An isoleucine sits on a strand of the target, offering both a greasy side chain and a backbone that a binder can pair with. Acidic residues on the nearby helices and loops surround it. The target is a DUF4174 domain-containing protein from Paracoccaceae, and the binder is a nanobody. Structures and outcomes alike are computed here; no affinity is measured.

Target sequence: MLRATLIALIAATALPATAQEVLDEYLWQARPIVLFANSPNDPRLVQQLDMLTQAERDLEERDVVIIVDTDDESDLRTEFRPQDFQFLLIGKDGQVQYRRPDPVPVRELVRVIDRMPLRRQEMGRN

Starting nanobody, the first working design: QVQLVESGGGLVQAEGSLRLSCLVSGDSLTFHMVGWYRQAPGKQREFVARIVSSRYITYADSVRGRFTISKDNSKKTLYLQMGSLQPEDTAVYYCRLKTARSYWGQGTQVTVSS

Predicted structure:
């Protein structure tokens, strides 16, 4: 009785963030890009980050945030199960809108985002 | 390795102002959710303000209109301009950078005397 109560209290106060908790803070406010790689030095990750950083204004206008995940035990990896380098784009509605195993050029990313219904509304289109 | 270092805390009289800074190293502020939290003695850490994306800024109700969050991506620095300070604003202030996980600074003490 007492031991079970203490375990439950400790578990409730010590729970780590889930994949849902990582992403839910962005709902209706941002479009997360998740970049999975097995190492922070993966050439594809380095290339992708360089491309995104050079397009800061265009991506910030579209409320893009970037999550780099090189942790093999992360909650995001449990949810999305990437094999190697992976690019994910998540819409403001929390849906995965675009997924590729290779670096994505910014012009393609912009094109994908600008066709989303909420992005059209932001730009005054229907 | 990502590190966050807060500065700018101190002792100030009620109705006074302070500006907190948070210097980020090992990563950038660009494309990350960043924010300020605070913890008064004997209380749980509470949200103060955050920048979710470059244009979406959120404040706790208790500080809205008195505090202003801002950032300078080139200097890798997050700021909190605190005005009209009251004794209940006394706390340790922490900056947070969210990537796949949250990184926290060591905190800076703000003490508001009556």
């Amino acid at each position: 009785m007492l031991r079970a109560t203490l375990i439950a209290l400790i578990a409730a106060t010590a729970l780590p963030a889930t994949a849902q908790e990582v992403l839910d803070e962005y709902l209706w406010q941002a479009r997360p890009i998740v970049l999975f790689a097995n190492s922070p030095n993966d050439p594809r990750l380095v290339q992708q980050l360089d491309m995104l950083t050079q397009a800061e204004r265009d991506l910030e206008e579209r409320d893009v945030v970037i999550i780099v995940d090189t942790d093999d035990e992360s909650d995001l990896r449990t949810e999305f199960r990437p094999q190697d380098f992976q690019f994910l784009l998540i819409g403001k509605d929390g849906q995965v809108q675009y997924r590729r195993p290779d670096p994505v050029p910014v012009r393609e990313l912009v094109r994908v985002i600008d066709r989303m219904p909420l992005r059209r509304q932001e730009m005054g289109r229907n | 390795q990502v590190q966050l270092v807060e500065s700018g805390g101190g002792l100030v009289q009620a109705e006074g102002s302070l500006r907190l800074s948070c210097l980020v190293s090992g990563d950038s502020l660009t494309f990350h959710m960043v924010g300020w939290y605070r913890q008064a003695p004997g209380k749980q850490r509470e949200f103060v303000a955050r920048i979710v994306s470059s244009r979406y800024i959120t404040y706790a109700d208790s500080v809205r209109g008195r505090f202003t969050i801002s950032k300078d991506n080139s200097k890798k620095t997050l700021y909190l301009q605190m005005g009209s300070l009251q004794p209940e604003d006394t706390a340790v202030y922490y900056c947070r950078l969210k990537t796949a996980r949250s990184y926290w600074g060591q905190g800076t003490q703000v003490t508001v005397s009556s």

Numbering runs sequentially along each chain. The isoleucine is target Ile66, and binder Phe31, in CDR1, pairs with it backbone to backbone. Each trial changes the working design, which moves on only when a trial improves it.

### Trial 1: positions 31 and 56

What happens with tyrosine in place of Phe31 and aspartate in place of Tyr56? Phe31 packs on target Leu52, Glu56, Leu59, Glu60, Val65 and Ile66. Tyr56, in CDR2, packs on target Gln29 and Asp63 and hydrogen-bonds to target Lys92.

Predicted binding is far weaker, so the working design stays as it is. Tyr31 keeps the backbone pairing but loses Leu52 packing, Glu60 and Val65. Asp56 keeps only Gln29 and sits near target Asp63, where like charges probably repel. The trial cannot divide the blame.

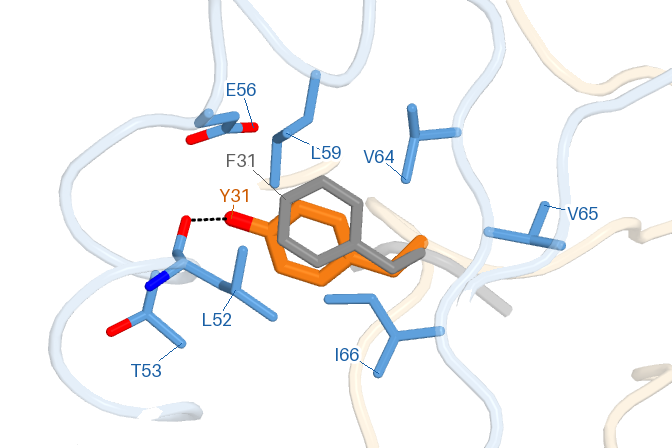
Tyrosine (orange) in place of Phe31 (gray), near target residues (blue) including Leu52, Glu56, Leu59 and Ile66. Dashes in these pictures mark polar contacts in a single prediction; the text counts only contacts that most of the models share.

### Trial 2: position 98

How does tyrosine fare in place of Lys98? This CDR3 lysine forms a salt bridge with target Glu25, hydrogen-bonds to the backbone of target Val22, and packs on Val22 and Tyr26.

Far weaker predicted binding follows, and Lys98 stays. Tyr98 packs on Glu25, and its backbone hydrogen-bonds to target Tyr26. As a single replacement, this one is readable: the likely cost is the lost positive charge facing an acidic residue.

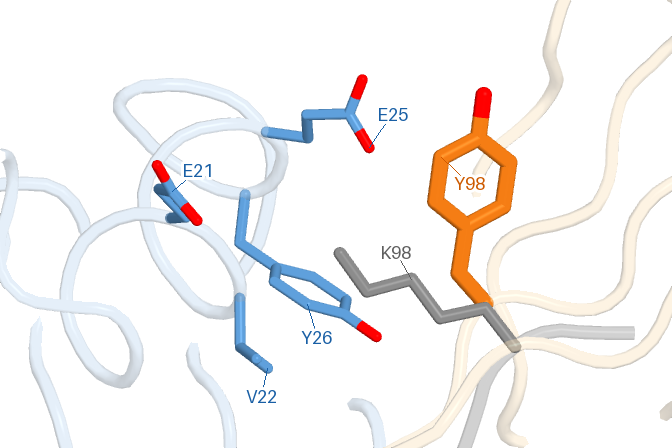
Tyrosine in place of Lys98, near target Val22, Glu25 and Tyr26.

### Trial 3: positions 53 and 54

Can CDR2 take leucine in place of Ser53 and proline in place of Ser54? Ser53 packs on and hydrogen-bonds to target Asp63, while Ser54 packs on target Glu60.

The model expects far weaker binding, and both serines remain. Leu53 packs on target Ala30, Asp63 and Val65, and Pro54 still packs on Glu60. More greasy contact does not help here; the lost hydrogen bond to Asp63 may matter, though the two replacements are not separated.

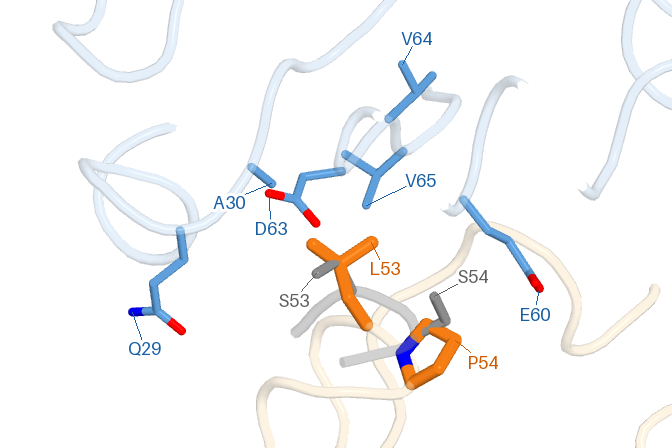
Leucine in place of Ser53 and proline in place of Ser54, near target Ala30, Glu60, Asp63 and Val65.

### Trial 4: position 52

What does threonine do in place of Val52? The CDR2 valine packs on target Gln29.

Predicted binding is weaker, though not drastically, and the valine is kept. Thr52 makes only slight contact with target Gln29 and Asp63. Nearby, Ser54 takes over the hydrogen bond to Asp63 from Ser53, and Arg55 loses its hydrogen bond to the backbone of target Glu61. Threonine's greater polarity possibly suits this spot less well.

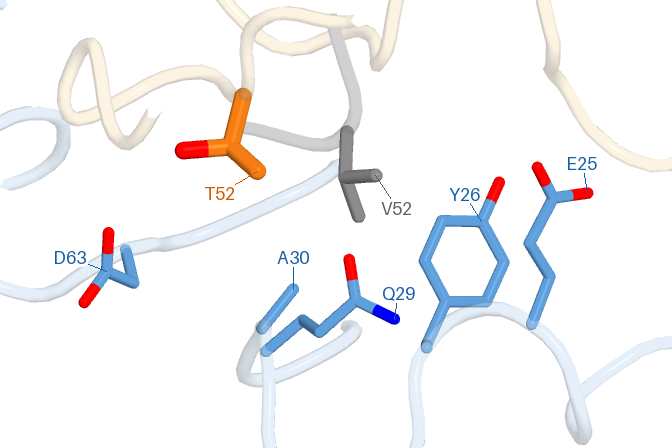
Threonine in place of Val52, near target Gln29, Ala30 and Asp63.

### Trial 5: positions 31 and 58

What if serine stands in place of Phe31 and isoleucine in place of Thr58? Phe31 has the broad packing described in Trial 1; Thr58, in CDR2, only grazes target Gln29.

The computed result is far weaker binding, so neither replacement is kept. Ser31 holds the backbone pairing but packs on Ile66 alone, and Ile58 touches Gln29 as lightly as before. The salt bridge from Lys98 to target Glu25 also disappears. Serine is probably too small to fill the space at position 31.

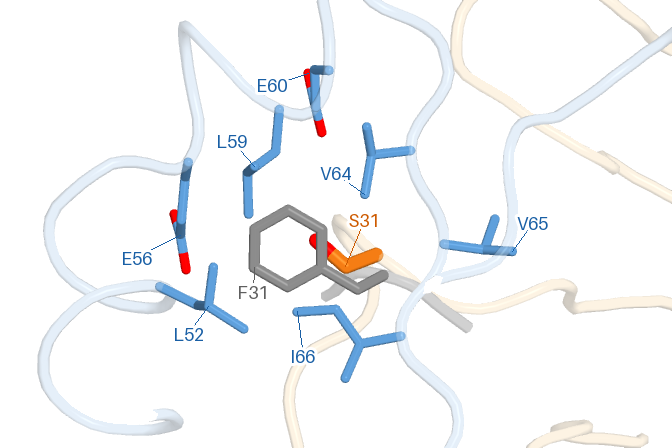
Serine in place of Phe31, near target Leu52, Leu59, Val65 and Ile66.

### Trial 6: positions 54 and 98

How do alanine in place of Ser54 and glutamine in place of Lys98 perform together? Ser54 packs on target Glu60; Lys98 joins target Glu25 in a salt bridge and reaches Val22 and Tyr26.

Binding is predicted to be far weaker, and the working design does not change. Ala54 has no lasting contact, and Gln98 only brushes Val22 and Tyr26. Glutamine is polar but uncharged, so it cannot replace the salt bridge, a likely part of the loss.

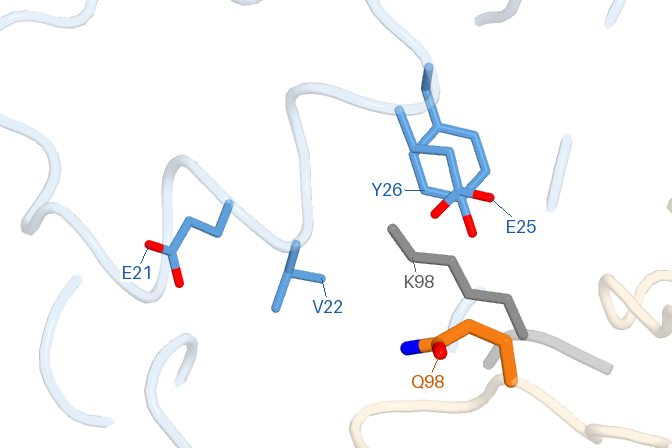
Glutamine in place of Lys98, near target Val22, Glu25 and Tyr26.

### Trial 7: positions 31 and 54

Can aspartate work in place of Phe31, with leucine in place of Ser54? The phenylalanine packs among target Leu52, Leu59 and Ile66, with Glu56 and Glu60 alongside; Ser54 also packs on Glu60.

Far weaker binding is the prediction, and both original residues stay. The model offers no dependable placement, so new contacts cannot be read. A negative charge at position 31 would probably be unwelcome beside greasy and acidic neighbors.

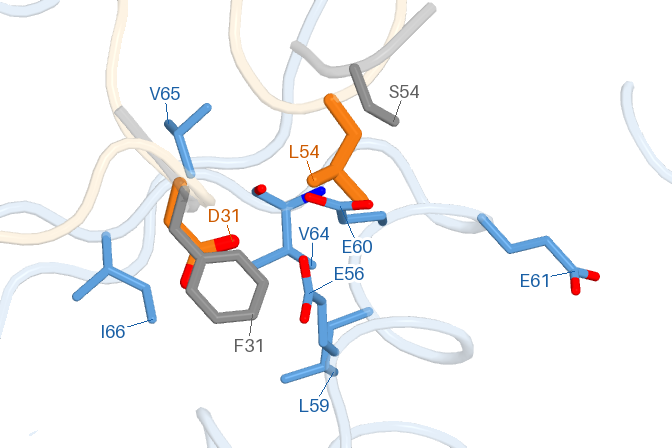
Aspartate in place of Phe31 and leucine in place of Ser54, laid onto the earlier design's pose near target Glu56, Leu59, Glu60 and Ile66.

### Trial 8: positions 31 and 99

Does tyrosine in place of Phe31 behave differently alongside alanine in place of Thr99? Phe31 keeps its original contacts, and Thr99, in CDR3, lightly touches target Tyr26 and Ile67.

Predicted binding is weaker, and the working design stands. Tyr31 packs on target Thr53, Leu59 and Ile66 and retains the backbone pairing, while Ala99 grazes only Ile67. Tyrosine's added polarity may suit this greasy pocket poorly, but alanine could contribute to the loss.

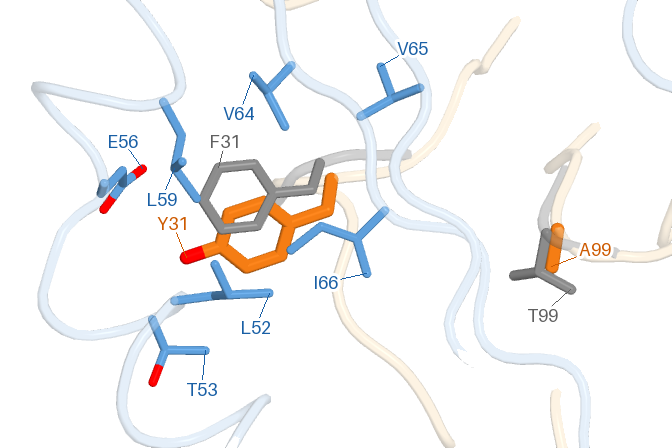
Tyrosine in place of Phe31 and alanine in place of Thr99, near target Thr53, Leu59 and Ile66.

### Trial 9: positions 33 and 53

What follows from serine in place of Met33 and lysine in place of Ser53? Met33, in CDR1, packs on target Glu25 and Tyr26; Ser53 packs on and hydrogen-bonds to target Asp63.

The pair is predicted to bind far more weakly, and neither replacement moves on. Without a trustworthy pose, there are no contacts to explain this. Lysine's charge might seem suited to Asp63, but it does not rescue the pair.

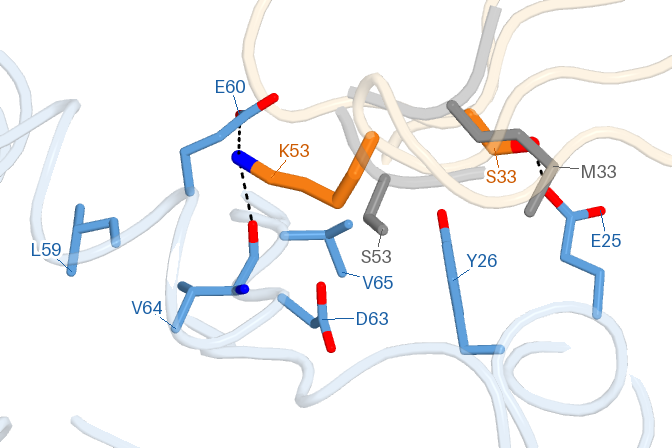
Serine in place of Met33 and lysine in place of Ser53, near target Glu25, Tyr26, Glu60 and Asp63.

### Trial 10: position 31

How does leucine do in place of Phe31? The phenylalanine packs on target Leu52, Glu56, Leu59, Glu60, Val65 and Ile66, and pairs with the Ile66 backbone.

Predicted binding is stronger, and Leu31 enters the working design. It keeps the pairing and packs on Glu56, Leu59, Glu60 and Ile66, giving up Leu52 and Val65. The contacts alone do not explain the gain; a smaller, wholly nonpolar side chain perhaps fits better.

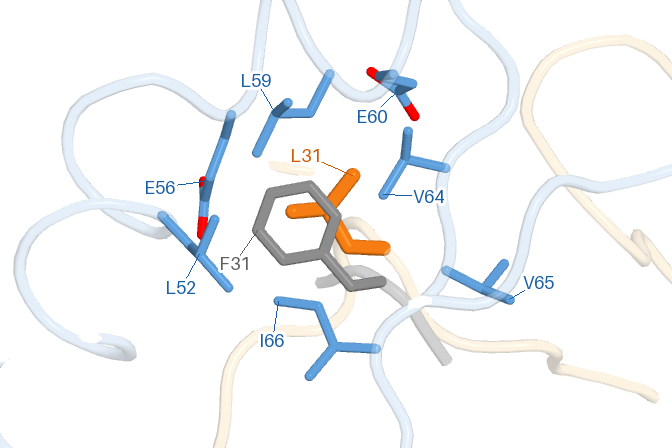
Leucine in place of Phe31, near target Glu56, Leu59, Glu60 and Ile66.

### Trial 11: positions 33 and 98

Can proline in place of Met33 and leucine in place of Lys98 hold this surface? Met33 packs on target Glu25 and Tyr26, and Lys98 forms a salt bridge with Glu25.

Binding is computed to be far weaker, so Met33 and Lys98 remain. The pose is too uncertain to interpret. Leucine certainly removes the charge that answers Glu25, a plausible contributor, but proline's share is unknown.

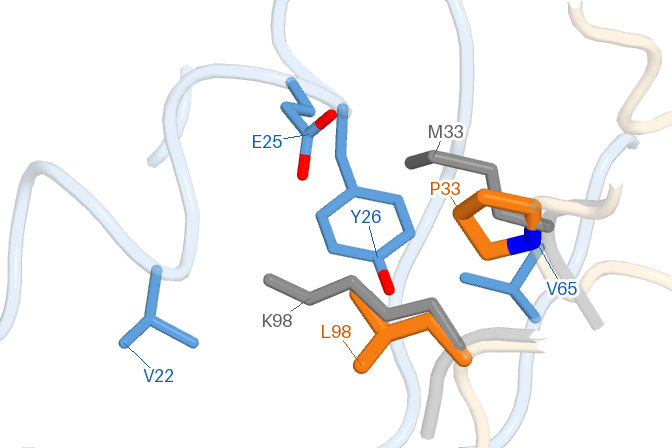
Proline in place of Met33 and leucine in place of Lys98, laid onto the earlier design's pose near target Val22, Glu25 and Tyr26.

### Trial 12: position 32

What changes with lysine in place of His32? This CDR1 histidine packs on target Ile66 and hydrogen-bonds to its backbone.

Predicted binding is essentially unchanged, and the working design keeps His32. Lys32 still packs on Ile66 but loses the hydrogen bond. That bond therefore seems to add little, or something unseen offsets its loss.

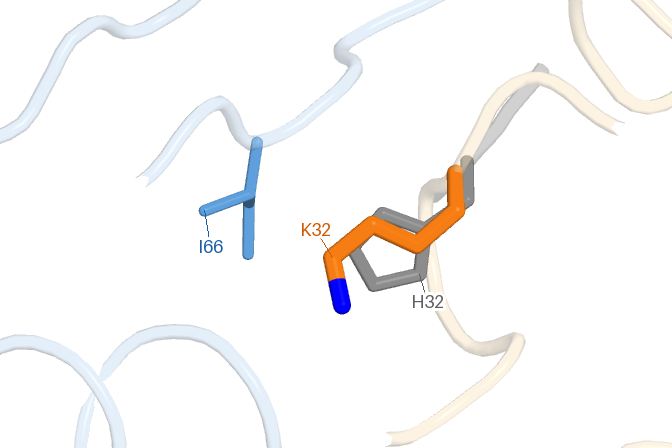
Lysine in place of His32, near target Ile66.

### Trial 13: positions 56 and 99

What do isoleucine in place of Tyr56 and asparagine in place of Thr99 bring? Tyr56 packs on target Gln29 and Asp63 and hydrogen-bonds to Lys92; Thr99 lightly touches Tyr26, Ile66 and Ile67.

The pair earns stronger predicted binding, and both replacements are carried forward. Ile56 keeps the packing but drops the Lys92 bond. Asn99 gains a hydrogen bond to the backbone of target Val68, and binder Val52 now packs on target Ala30. The new polar contact may help, but neither replacement is tested alone.

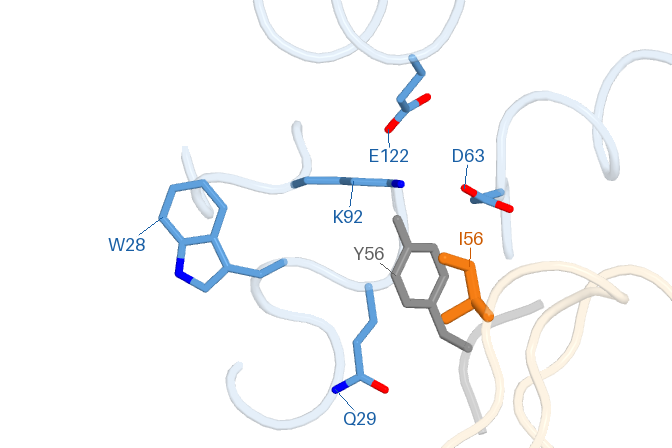
Isoleucine in place of Tyr56, near target Gln29, Asp63 and Lys92.

### Trial 14: positions 31 and 52

Will glutamate work in place of both Leu31 and Val52? Leu31 packs on target Glu56, Leu59, Glu60 and Ile66; Val52 packs on target Ala30 and Asp63.

Predicted binding becomes far weaker, and both nonpolar residues stay. No reliable pose emerges. Two negative charges placed near Glu56, Glu60 and Asp63 would likely be repelled.

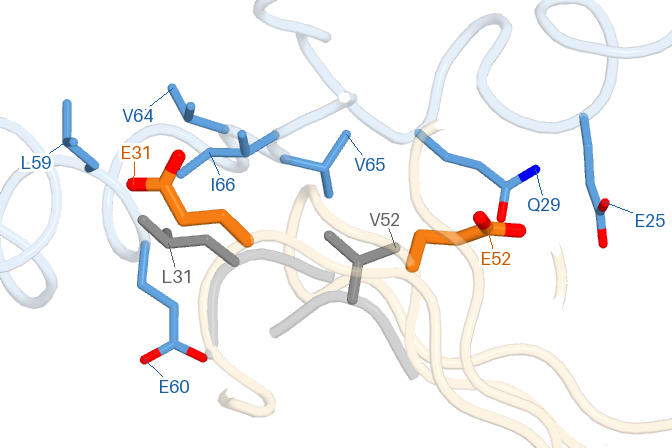
Glutamate in place of Leu31 and Val52, laid onto the earlier design's pose near target Gln29, Leu59, Glu60 and Ile66.

### Trial 15: positions 31 and 55

How do methionine in place of Leu31 and glutamine in place of Arg55 compare? Leu31 has the packing just described. Arg55, in CDR2, forms a salt bridge with target Asp63, packs on Glu61, and hydrogen-bonds to the backbones of Glu60 and Glu61.

The forecast is weaker binding, and the working design is retained. Met31 packs on Leu52, Leu59, Glu60, Val64 and Ile66, keeping the backbone pairing. Gln55 retains only the hydrogen bond to the Glu61 backbone. Losing arginine's charge is a likely cost, though methionine's effect is not isolated.

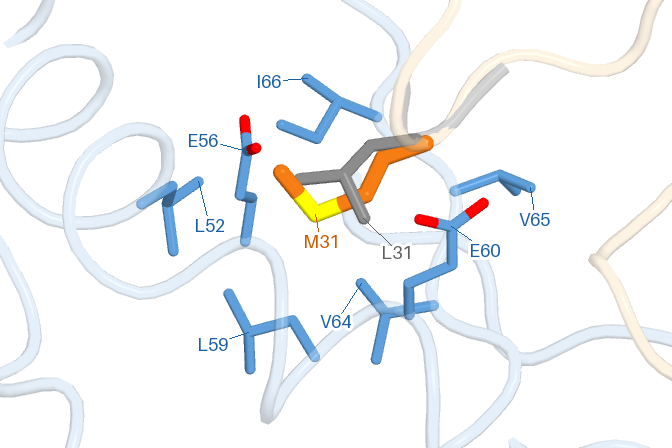
Methionine in place of Leu31, near target Leu52, Leu59, Glu60, Val64 and Ile66.

### Trial 16: positions 50 and 96

What if glutamate replaces Arg50 and leucine replaces Arg96? Both arginines, in CDR2 and CDR3 respectively, form salt bridges with target Glu25, and Arg50 also hydrogen-bonds to Gln29.

Predicted binding is about the same, and both arginines are kept. Glu50 lies near Glu25 with a like charge, and Leu96 has no steady contact. The pose shifts, exchanging several contacts elsewhere, which may compensate; the contacts do not settle it.

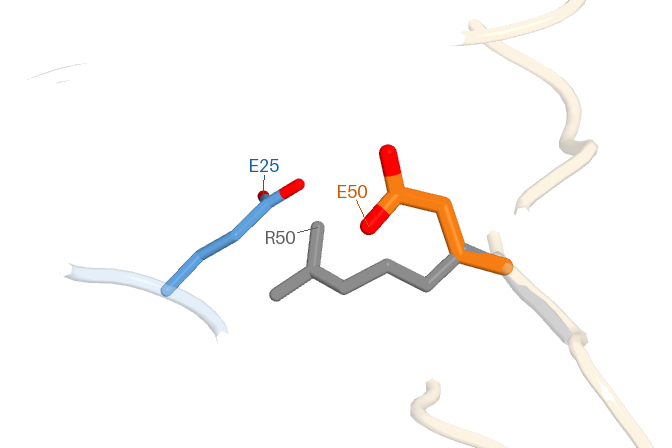
Glutamate in place of Arg50, near target Glu25, with the old binder laid onto the new pose.

### Trial 17: positions 28 and 30

What do threonine in place of Ser28 and serine in place of Thr30 do? In CDR1, Ser28 barely reaches target Glu56, whereas Thr30 packs on and hydrogen-bonds to it.

Stronger predicted binding results, and both replacements join the working design. Thr28 now packs on target Thr53, while Ser30 preserves both contacts with Glu56. The slightly larger residue at position 28 may help, but the pair is not separated.

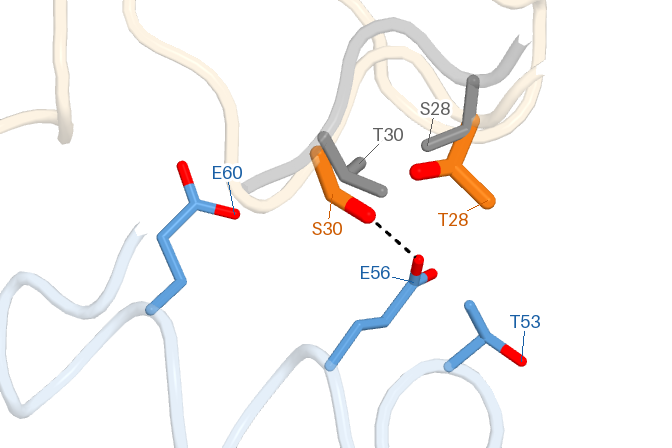
Threonine in place of Ser28 and serine in place of Thr30, near target Thr53, Glu56 and Glu60.

### What this target wants from a binder

The last working design is the best overall, with far stronger predicted binding than the start. It carries Thr28, Ser30, Leu31, Ile56 and Asn99.

Final nanobody: QVQLVESGGGLVQAEGSLRLSCLVSGDTLSLHMVGWYRQAPGKQREFVARIVSSRIITYADSVRGRFTISKDNSKKTLYLQMGSLQPEDTAVYYCRLKNARSYWGQGTQVTVSS

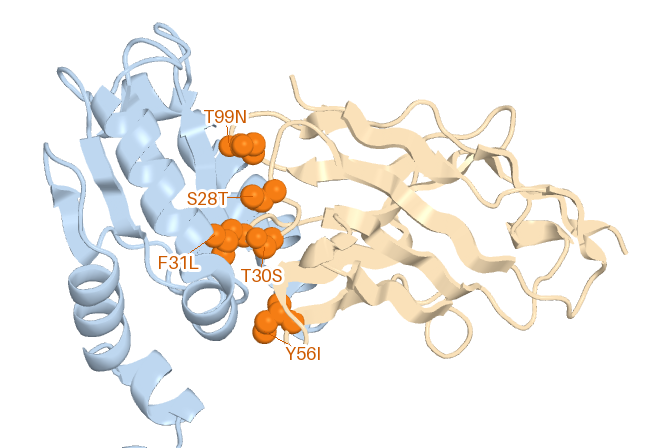
The whole final complex, with the target pale blue, the binder pale orange, and side chains that differ from the start as orange spheres.

The predictions favor a medium-sized, nonpolar side chain at binder position 31, beside target Leu59 and Ile66. Leucine is the clearest choice, since it improves on phenylalanine alone; tyrosine, serine, acidic residues and methionine all appear in weaker designs, but always with a partner.

At position 98, they favor lysine facing target Glu25. Tyrosine fails there by itself, and glutamine and leucine fail in pairs. Arginine at 55 likely serves target Asp63 and Glu61 in a similar way, while the arginines at 50 and 96 look less critical.

Valine suits position 52 better than threonine. Keeping Met33, Ser53 and Ser54 is the cautious choice, as every pair that changes them is weaker. Isoleucine at 56 with asparagine at 99, and threonine at 28 with serine at 30, are favored as pairs. Position 32 tolerates lysine.

Above all, avoid adding negative charge near the target's acidic residues or removing the lysine that answers Glu25.